Substitutions in a minibinder against a DUF2493 domain-containing protein

This site on a DUF2493 domain-containing protein poses a mixed chemical problem. Leucine, isoleucine and proline side chains lie among carboxylates, arginines and polar loops, so a binder has to cover nonpolar surface without stripping water from charged groups that it leaves unpaired. The starting design is an 81-residue minibinder that meets the site with strands and loops.

Target sequence: MTDNVHTGASTVERLAGRDLNQDGKVINLVICGDSRFYNYEWIEEQLEQWIDHNDYPDLVIVGGASGVDYLAERWADNQAIPIAIFTEAWNEPRKGLEDSGRPEAPTTLGDKLLDKATHFVAFPGPKSKWTKIMIERARAMGIPAIEIPIPEY

Starting binder: RPRYNRKLTPEEALAALREAEAKGLIEILSADDRTARIRFEGSIFLVDLGHVSPLGHGWIQLQAYENGEKEYLPIDLTEVR

Structure prediction before any mutation:
Amino acid sequence: MTDNVHTGASTVERLAGRDLNQDGKVINLVICGDSRFYNYEWIEEQLEQWIDHNDYPDLVIVGGASGVDYLAERWADNQAIPIAIFTEAWNEPRKGLEDSGRPEAPTTLGDKLLDKATHFVAFPGPKSKWTKIMIERARAMGIPAIEIPIPEY
Amino acid sequence: RPRYNRKLTPEEALAALREAEAKGLIEILSADDRTARIRFEGSIFLVDLGHVSPLGHGWIQLQAYENGEKEYLPIDLTEVR
């Protein structure tokens, strides 16, 4: 690929910081969660409740994984909310690991997702260690973060 | 609660793509009532005309596919190239 301008980072660069829905706020919402959870209606209900308290997002940012990431992408598309998807970070080598390039979440993906985030919502499952680390990172950066465990819990 | 955005109809989407082409932002290679093949920033995409979103301030976002992989392409219709 000779021109790599169609990435999640490129979309964030173009759209973050814009009040696209003209409501007087800029909301760039990162959504993460369990990679095996597929109850769209439950996710939709939680995100509608989130909007009741926070207003409509101008941009939804997701990591491109299965499960919650996919449901969040689908939800944003159904709502005509702009989407930034970070699939390119899955190809980056992981520092300190014996075997870089494995399908485990790369160490830099979290930093890329949160770089321009204004808000963070997480839907962890009982074994969702990475998602819980992301909640801690968001809070350390001063990003309002809400944890909503999936109902299998 | 009112939604602020809605998806364009396929006719509206194609009209937005023709506006983008007239402004030099894309090249339309072919189109039918459901899809368009475009060249955008050096790559060829298949755009789903049922999934084009107006974003405000003259921006649109296309749901498009390059080699079977989905991408979301923001285009600023106020720009001319």
């Amino acid at each position: 690929m000779t021109d790599n301008v169609h990435t999640g980072a490129s979309t964030v660069e173009r759209l973050a910081g814009r009040d696209l829905n003209q409501d007087g706020k800029v909301i760039n919402l990162v959504i993460c969660g369990d990679s095996r959870f597929y109850n769209y209606e439950w996710i939709e209900e939680q995100l509608e409740q989130w909007i009741d308290h926070n207003d409509y997002p101008d941009l939804v940012i997701v990591g491109g994984a299965s499960g919650v990431d996919y449901l969040a992408e689908r939800w944003a598309d159904n709502q005509a909310i702009p989407i930034a998807i970070f699939t390119e970070a899955w190809n980056e080598p992981r520092k300190g690991l014996e075997d870089s390039g494995r399908p485990e979440a790369p160490t830099t993906l979290g930093d890329k997702l949160l770089d321009k985030a204004t808000h963070f919502v997480a839907f962890p499952g009982p074994k969702s260690k990475w998602t819980k680390i992301m909640i801690e990172r968001a809070r350390a950066m001063g990003i309002p973060a809400i944890e909503i465990p999936i109902p299998e819990y | 609660r009112p939604r602020y955005n809605r998806k364009l109809t396929p006719e509206e989407a194609l009209a937005a793509l023709r506006e983008a082409e007239a402004k030099g932002l894309i090249e339309i290679l072919s189109a039918d009532d459901r899809t368009a093949r475009i060249r955008f920033e050096g790559s060829i995409f298949l755009v789903d005309l049922g999934h084009v979103s107006p974003l405000g301030h003259g921006w649109i976002q296309l749901q498009a596919y390059e080699n079977g992989e989905k991408e979301y392409l923001p285009i600023d219709l106020t720009e001319v190239r």

All structures and binding changes here are computed, and none is confirmed by measurement. Each variant is made from, and compared with, the working design, the best binder up to that point. Substitutions are always in the binder.

1. Arg1Gly + Phe45Tyr has a neutral predicted binding outlook. Binder Arg1, in the N-terminal loop, rests against target Ile51, whereas glycine only grazes target Tyr56. On strand 3, Phe45 lies against target His6, and tyrosine keeps just a trace of that contact. The starting design appears to tolerate both losses together, and it remains the working design.

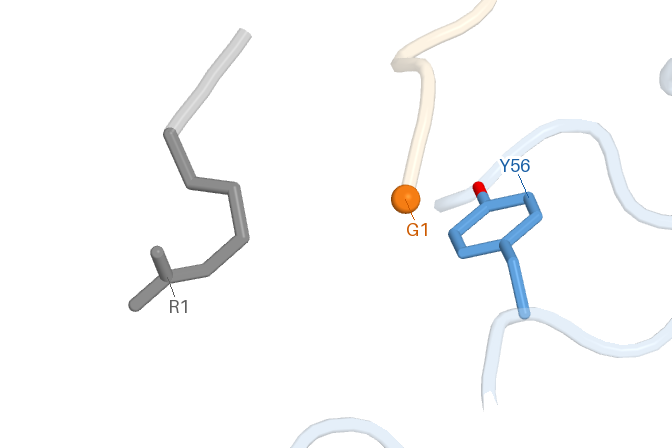
Arg1Gly near target Tyr56, with the old binder laid onto the new pose; in close-ups the old side chain is gray, the new one orange and target residues blue. Each close-up shows one of several predicted models, with close polar atoms joined by dashes; only those that persist from model to model count as bonds in the text.

2. The complex with the binder bearing Arg1His + Tyr72Asn is predicted to be looser than with the working design. Binder Tyr72, on strand 6, hydrogen-bonds to target Glu73 and covers that residue along with target Ile83 and Ile85. Asparagine is probably too short and polar to replace the ring. The variant cannot be placed reliably on the target, however, and the two substitutions are not separated.

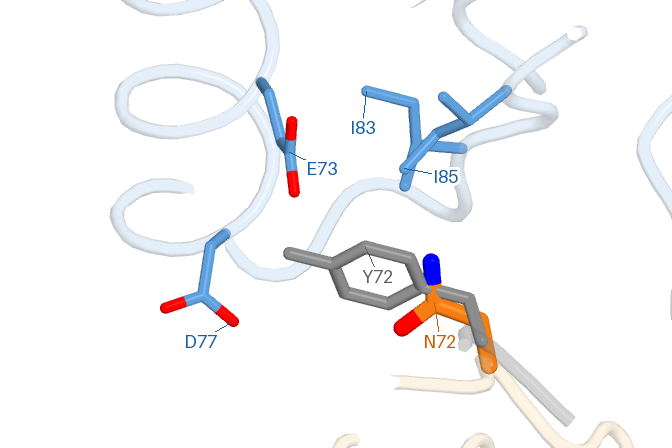
Tyr72Asn beside target Glu73, Asp77, Ile83 and Ile85.

3. Set against the working design, Asn5Tyr roughly matches it in predicted binding. Binder Asn5, a loop residue, sits against target Ala80 and hydrogen-bonds to its backbone, while tyrosine hardly reaches it. Elsewhere, binder His57 gains a hydrogen bond to target Gln22, but binder Tyr4, Trp59 and Gln63 lose contacts. The asparagine's hydrogen bond seems dispensable here, though tyrosine offers no advantage and is not kept.

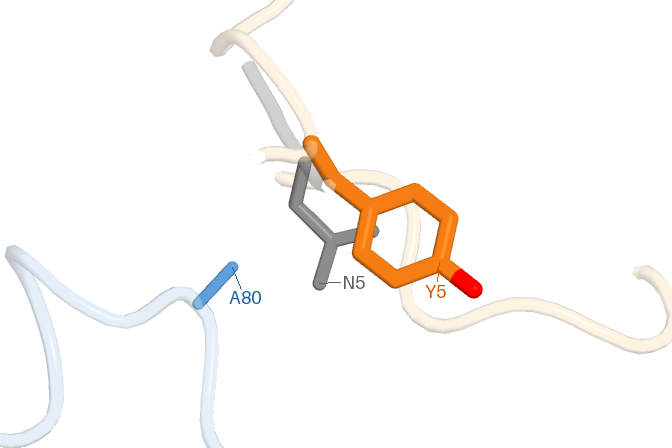
Asn5Tyr near target Ala80, with the old binder laid onto the new pose.

4. Introduced into this binder, Arg1Tyr is computed to be a neutral change. The contact with target Ile51 disappears, and tyrosine finds no lasting partner. Binder Arg3 and Tyr4 also lose contacts, while binder His57 again picks up target Gln22. Together with variant 1, this suggests that the tip of the N-terminal loop contributes little.

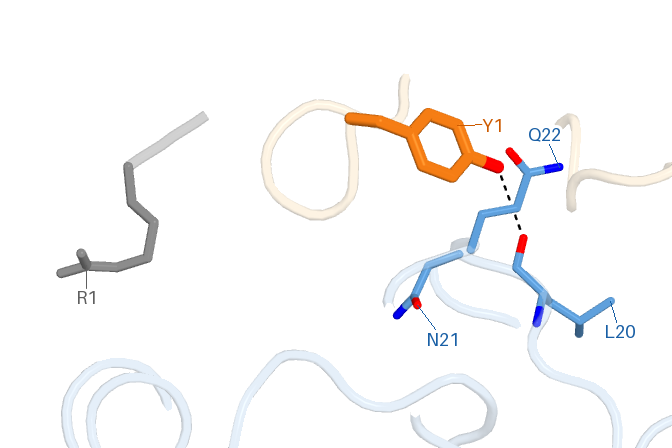
Arg1Tyr with target Leu20, Asn21 and Gln22, the old binder superposed on the new pose.

5. For Tyr72Met, the predicted binding outlook is negative. This variant isolates position 72. Methionine is nonpolar and could in principle suit target Ile83 and Ile85, but it has neither a flat ring nor a hydroxyl for target Glu73. Hydrophobicity alone appears insufficient, although no dependable pose shows where the methionine goes.

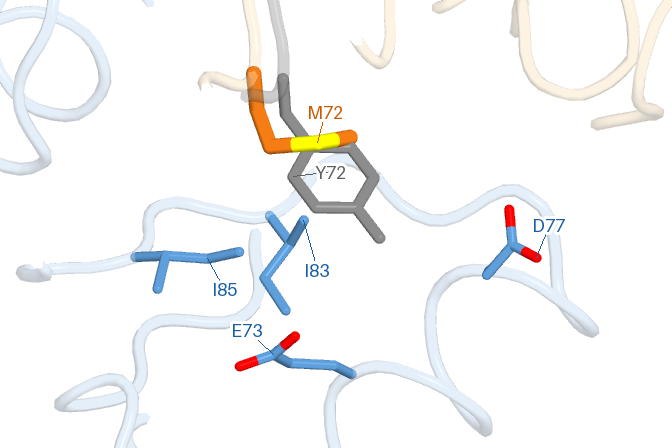
Tyr72Met beside target Glu73, Asp77, Ile83 and Ile85.

6. With Lys7Asp + Phe45Tyr, the modelled complex is looser than with the working design. Binder Lys7, in the N-terminal loop, forms a salt bridge with target Asp77 and a hydrogen bond to its backbone. Aspartate would bring like charges together. Since Phe45Tyr is tolerated in variant 1, the charge reversal is the likelier cause, but it is not tested alone and the new geometry is uncertain.

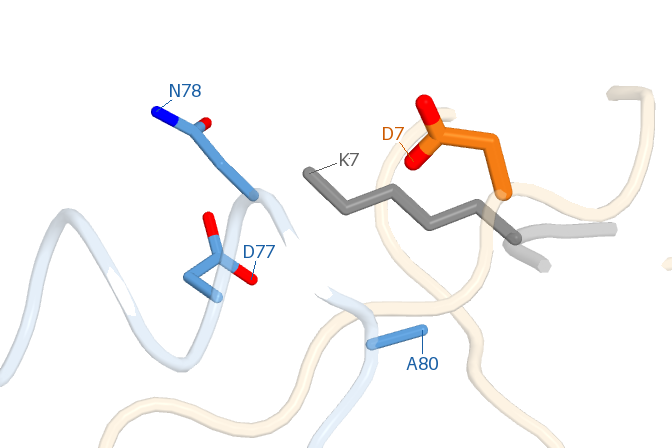
Lys7Asp near target Asp77, Asn78 and Ala80, with the variant laid onto the earlier design's pose.

7. Tyr72Arg underperforms the working design in predicted binding. Arginine might seem a good partner for target Glu73 or Asp77, yet no well-defined complex emerges. A flexible, charged side chain is probably a poor cover for the two target isoleucines beneath the tyrosine ring.

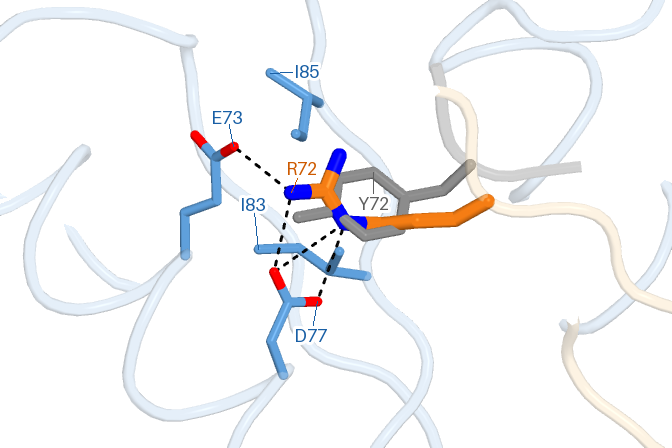
Tyr72Arg beside target Glu73, Asp77, Ile83 and Ile85.

8. Introduced together, Phe40Ile + Gln61Glu is a predicted setback for binding. Binder Phe40, on strand 2, touches target His6. Binder Gln61, on strand 5, lies over target Pro82 and hydrogen-bonds to the backbone of target Ile83. Isoleucine gives up an aromatic face, and glutamate replaces a hydrogen-bond donor with a charge beside nonpolar residues. Either could be costly, and the variant's placement is too uncertain to say which.

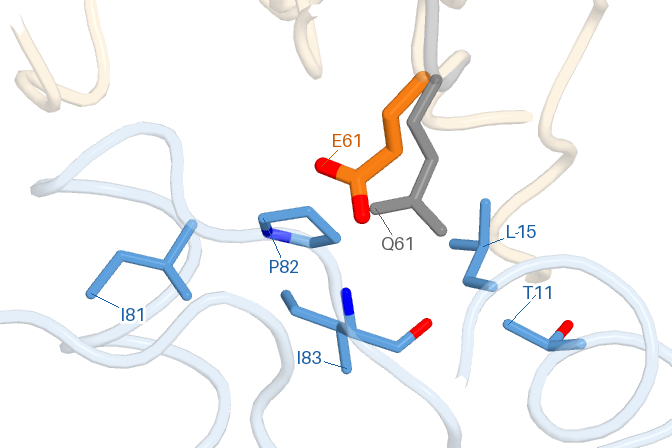
Gln61Glu near target Leu15, Ile81, Pro82 and Ile83, with the variant laid onto the earlier design's pose.

9. The computed outlook for Tyr72Phe + Pro74Phe is negative. Phenylalanine at 72 retains the ring but cannot hydrogen-bond to target Glu73. Binder Pro74, also on strand 6, fits against Arg14 and Leu15 of a target helix, where a larger residue may lack room. With both changed and no trustworthy pose, the value of the hydroxyl stays unresolved. The starting binder is still the working design.

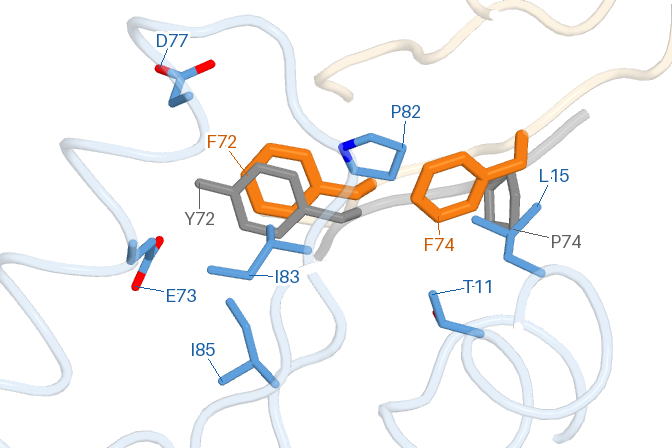
Tyr72Phe + Pro74Phe among target Thr11, Leu15, Glu73, Pro82, Ile83 and Ile85.

10. The complex with the binder bearing Glu41Trp is predicted to be tighter than with the working design. Binder Glu41, in a loop, contacts target His6 and forms a salt bridge with target Arg14. Tryptophan instead spreads across target Val5, Thr7, Ser10 and Arg14. The pose shifts: binder Glu66 and Glu71 reach target Asn4 and Thr7, respectively, while binder Arg3, Lys7 and Phe40 lose contacts. The broad indole and the new contacts plausibly outweigh the lost ion pair. Trp41 is carried forward.

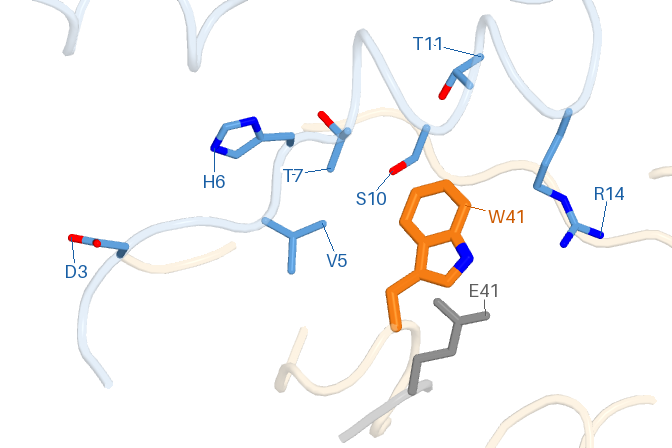
Glu41Trp among target Val5, His6, Thr7, Ser10 and Arg14.

11. The substitution set Gln63Arg + Glu71Gln is computed to outperform the working design. On strand 5, Gln63 only brushes target Asp77 in the current pose, and the longer arginine forms a salt bridge with it. On strand 6, Gln71 preserves the glutamate's contacts with target Thr7, while the hydrogen bond to target Thr87 passes to binder Glu69. The ion pair is an attractive explanation, but neither substitution is isolated. Both are kept.

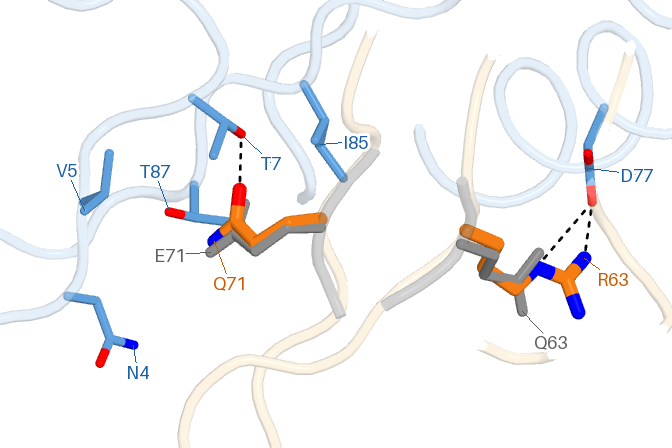
Gln63Arg + Glu71Gln with target Thr7, Asp77, Ile85 and Thr87.

12. Introduced into this binder, the reversion Trp41Glu is a setback for predicted binding. Tryptophan's packing against target Thr7 and Ser10 gives way to contacts with target Val5 and His6 and the salt bridge to target Arg14. The binder moves, regaining contacts through its Tyr4 and Asn5 but losing others through Phe45, His57 and Glu66. As in variant 10, the arrangement with tryptophan seems preferable in this background, and Trp41 stays.

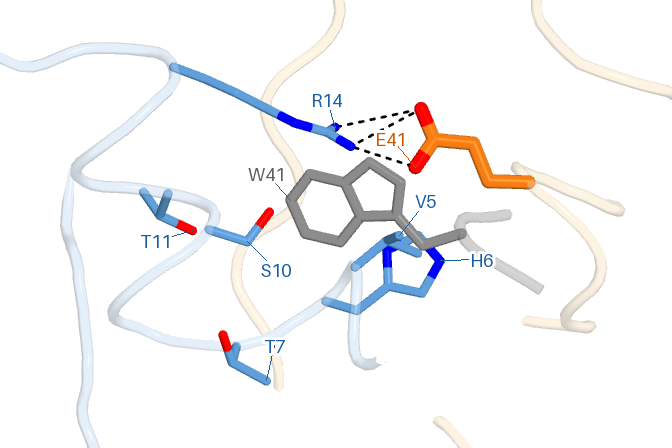
Trp41Glu among target Val5, His6, Thr7, Ser10 and Arg14.

13. Phe45Tyr alone has a strongly negative predicted outlook. Binder Phe45 now rests on target Thr7, whereas tyrosine sits against target His6 in a shifted pose, and binder Trp41 loses its hold on target Thr7 and Ser10. The added hydroxyl may be incompatible with the arrangement around the tryptophan. That would explain why the same substitution is tolerated in variant 1, which has Glu41.

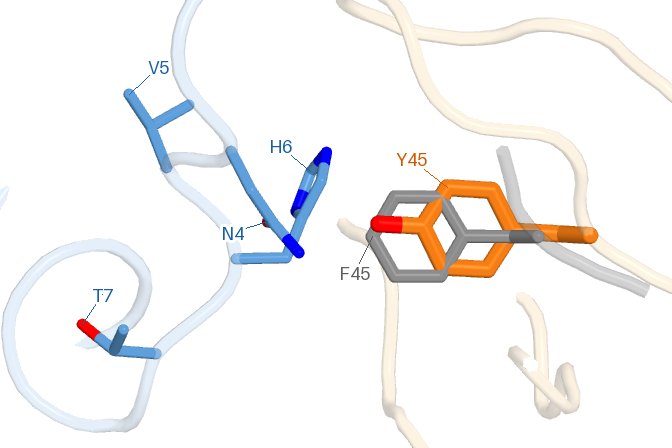
Phe45Tyr beside target Asn4, Val5, His6 and Thr7.

14. With Trp41Glu + Phe45Tyr, the complex is expected to be looser than with the working design. Both positions leave target Thr7 for target His6, and the glutamate also hydrogen-bonds to that histidine and pairs with target Arg14. Binder Glu66 loses target Asn4 and Val5. The penalty is less severe than in variant 13, consistent with tyrosine being most disruptive alongside Trp41. Neither change is kept.

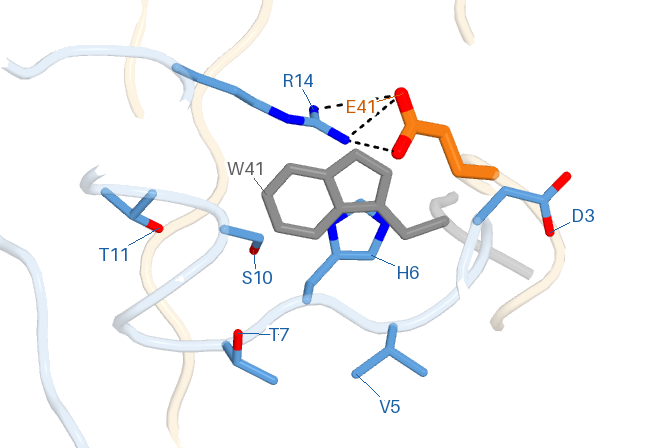
Trp41Glu with target Asp3, Val5, His6, Thr7, Ser10 and Arg14.

15. Set against the working design, Pro54Lys outperforms it in predicted binding. Binder Pro54, on strand 4, scarcely meets target Ala80, and lysine has no persistent target partner, so direct contacts do not explain the gain. Elsewhere, binder Pro2, Tyr4 and Asn5 engage target Tyr56, Gln22 and Ala80, respectively, while binder His57 loses a hydrogen bond. Replacing proline may relax the strand, or the positive charge may suit the acidic site. Lys54 is carried forward.

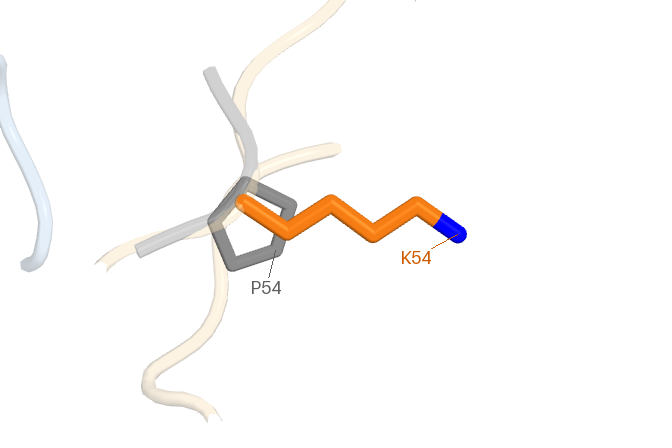
Pro54Lys, with no target residue close enough to be drawn.

16. Introduced into this binder, Trp41Glu + Glu79Gln is a predicted improvement. Position 41 again trades broad packing for contact with target His6 and a salt bridge to target Arg14. Binder Glu79, in a loop, only skims that arginine, and glutamine makes no stable contact. Binder Arg3 gains target Tyr56 and the backbone of target Gln79, while binder Gln71 leaves target Thr7. These contacts do not clearly explain the contrast with variant 12. Removing the charge at binder position 79 may offset the one restored at 41, or Lys54 may change which arrangement is preferred. Both substitutions are kept.

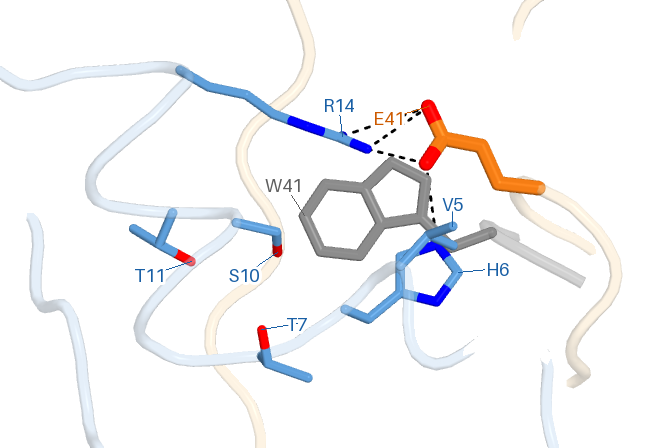
Trp41Glu beside target Val5, His6, Thr7, Ser10, Thr11 and Arg14.

17. The predicted outlook for Gly56Ala + His57Ser is neutral. Binder Gly56, on strand 4, shares a main-chain hydrogen bond with target Leu20, and the adjacent loop residue His57 engages target Asp19 and Gln22. In the variant, alanine makes only glancing contacts, but serine takes over the main-chain bond and lies against the leucine. That handover may explain the tolerance. The working design is unchanged.

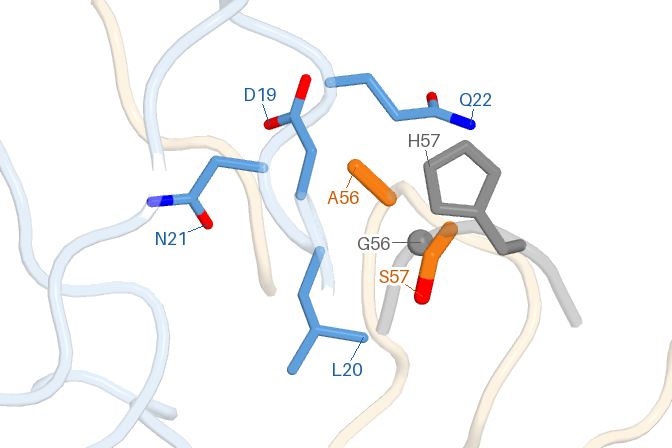
Gly56Ala + His57Ser beside target Asp19, Leu20, Asn21 and Gln22.

The best design overall is variant 16, which differs from the start by Pro54Lys + Gln63Arg + Glu71Gln + Glu79Gln, with position 41 back at glutamate. It is predicted to bind far better than the starting design, and its interface is modelled with confidence.

Final binder: RPRYNRKLTPEEALAALREAEAKGLIEILSADDRTARIRFEGSIFLVDLGHVSKLGHGWIQLRAYENGEKQYLPIDLTQVR

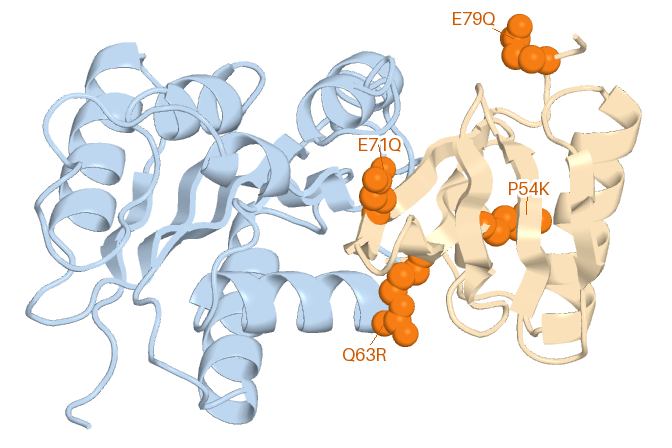
The whole final complex, with the target pale blue, the binder pale orange and the side chains that differ from the start as orange spheres.

For this target, the predictions favor nonpolar packing bordered by complementary charges. Binder Leu55, Trp59 and Pro74 together cover target Arg14, Leu15, Leu20 and Pro82, and the neutral amide of binder Gln61 reaches the backbone of target Ile83. Binder position 72 favors tyrosine, which offers a ring to target Ile83 and Ile85 and a hydroxyl to target Glu73. Positive side chains suit the acidic helix, with binder Lys7 and Arg63 pairing with target Asp77 and binder Lys70 with target Glu73.

Near the target's N-terminus, the predictions support phenylalanine at binder positions 40 and 45, and either glutamate or tryptophan at 41, depending on the rest of the sequence. They prefer lysine to proline at 54 and tolerate some change at 1, 5, 56 and 57. They disfavor methionine or arginine at 72, the combinations that put an acid at 7 or 61 or a bulky ring at 74, and especially Tyr45 alongside Trp41.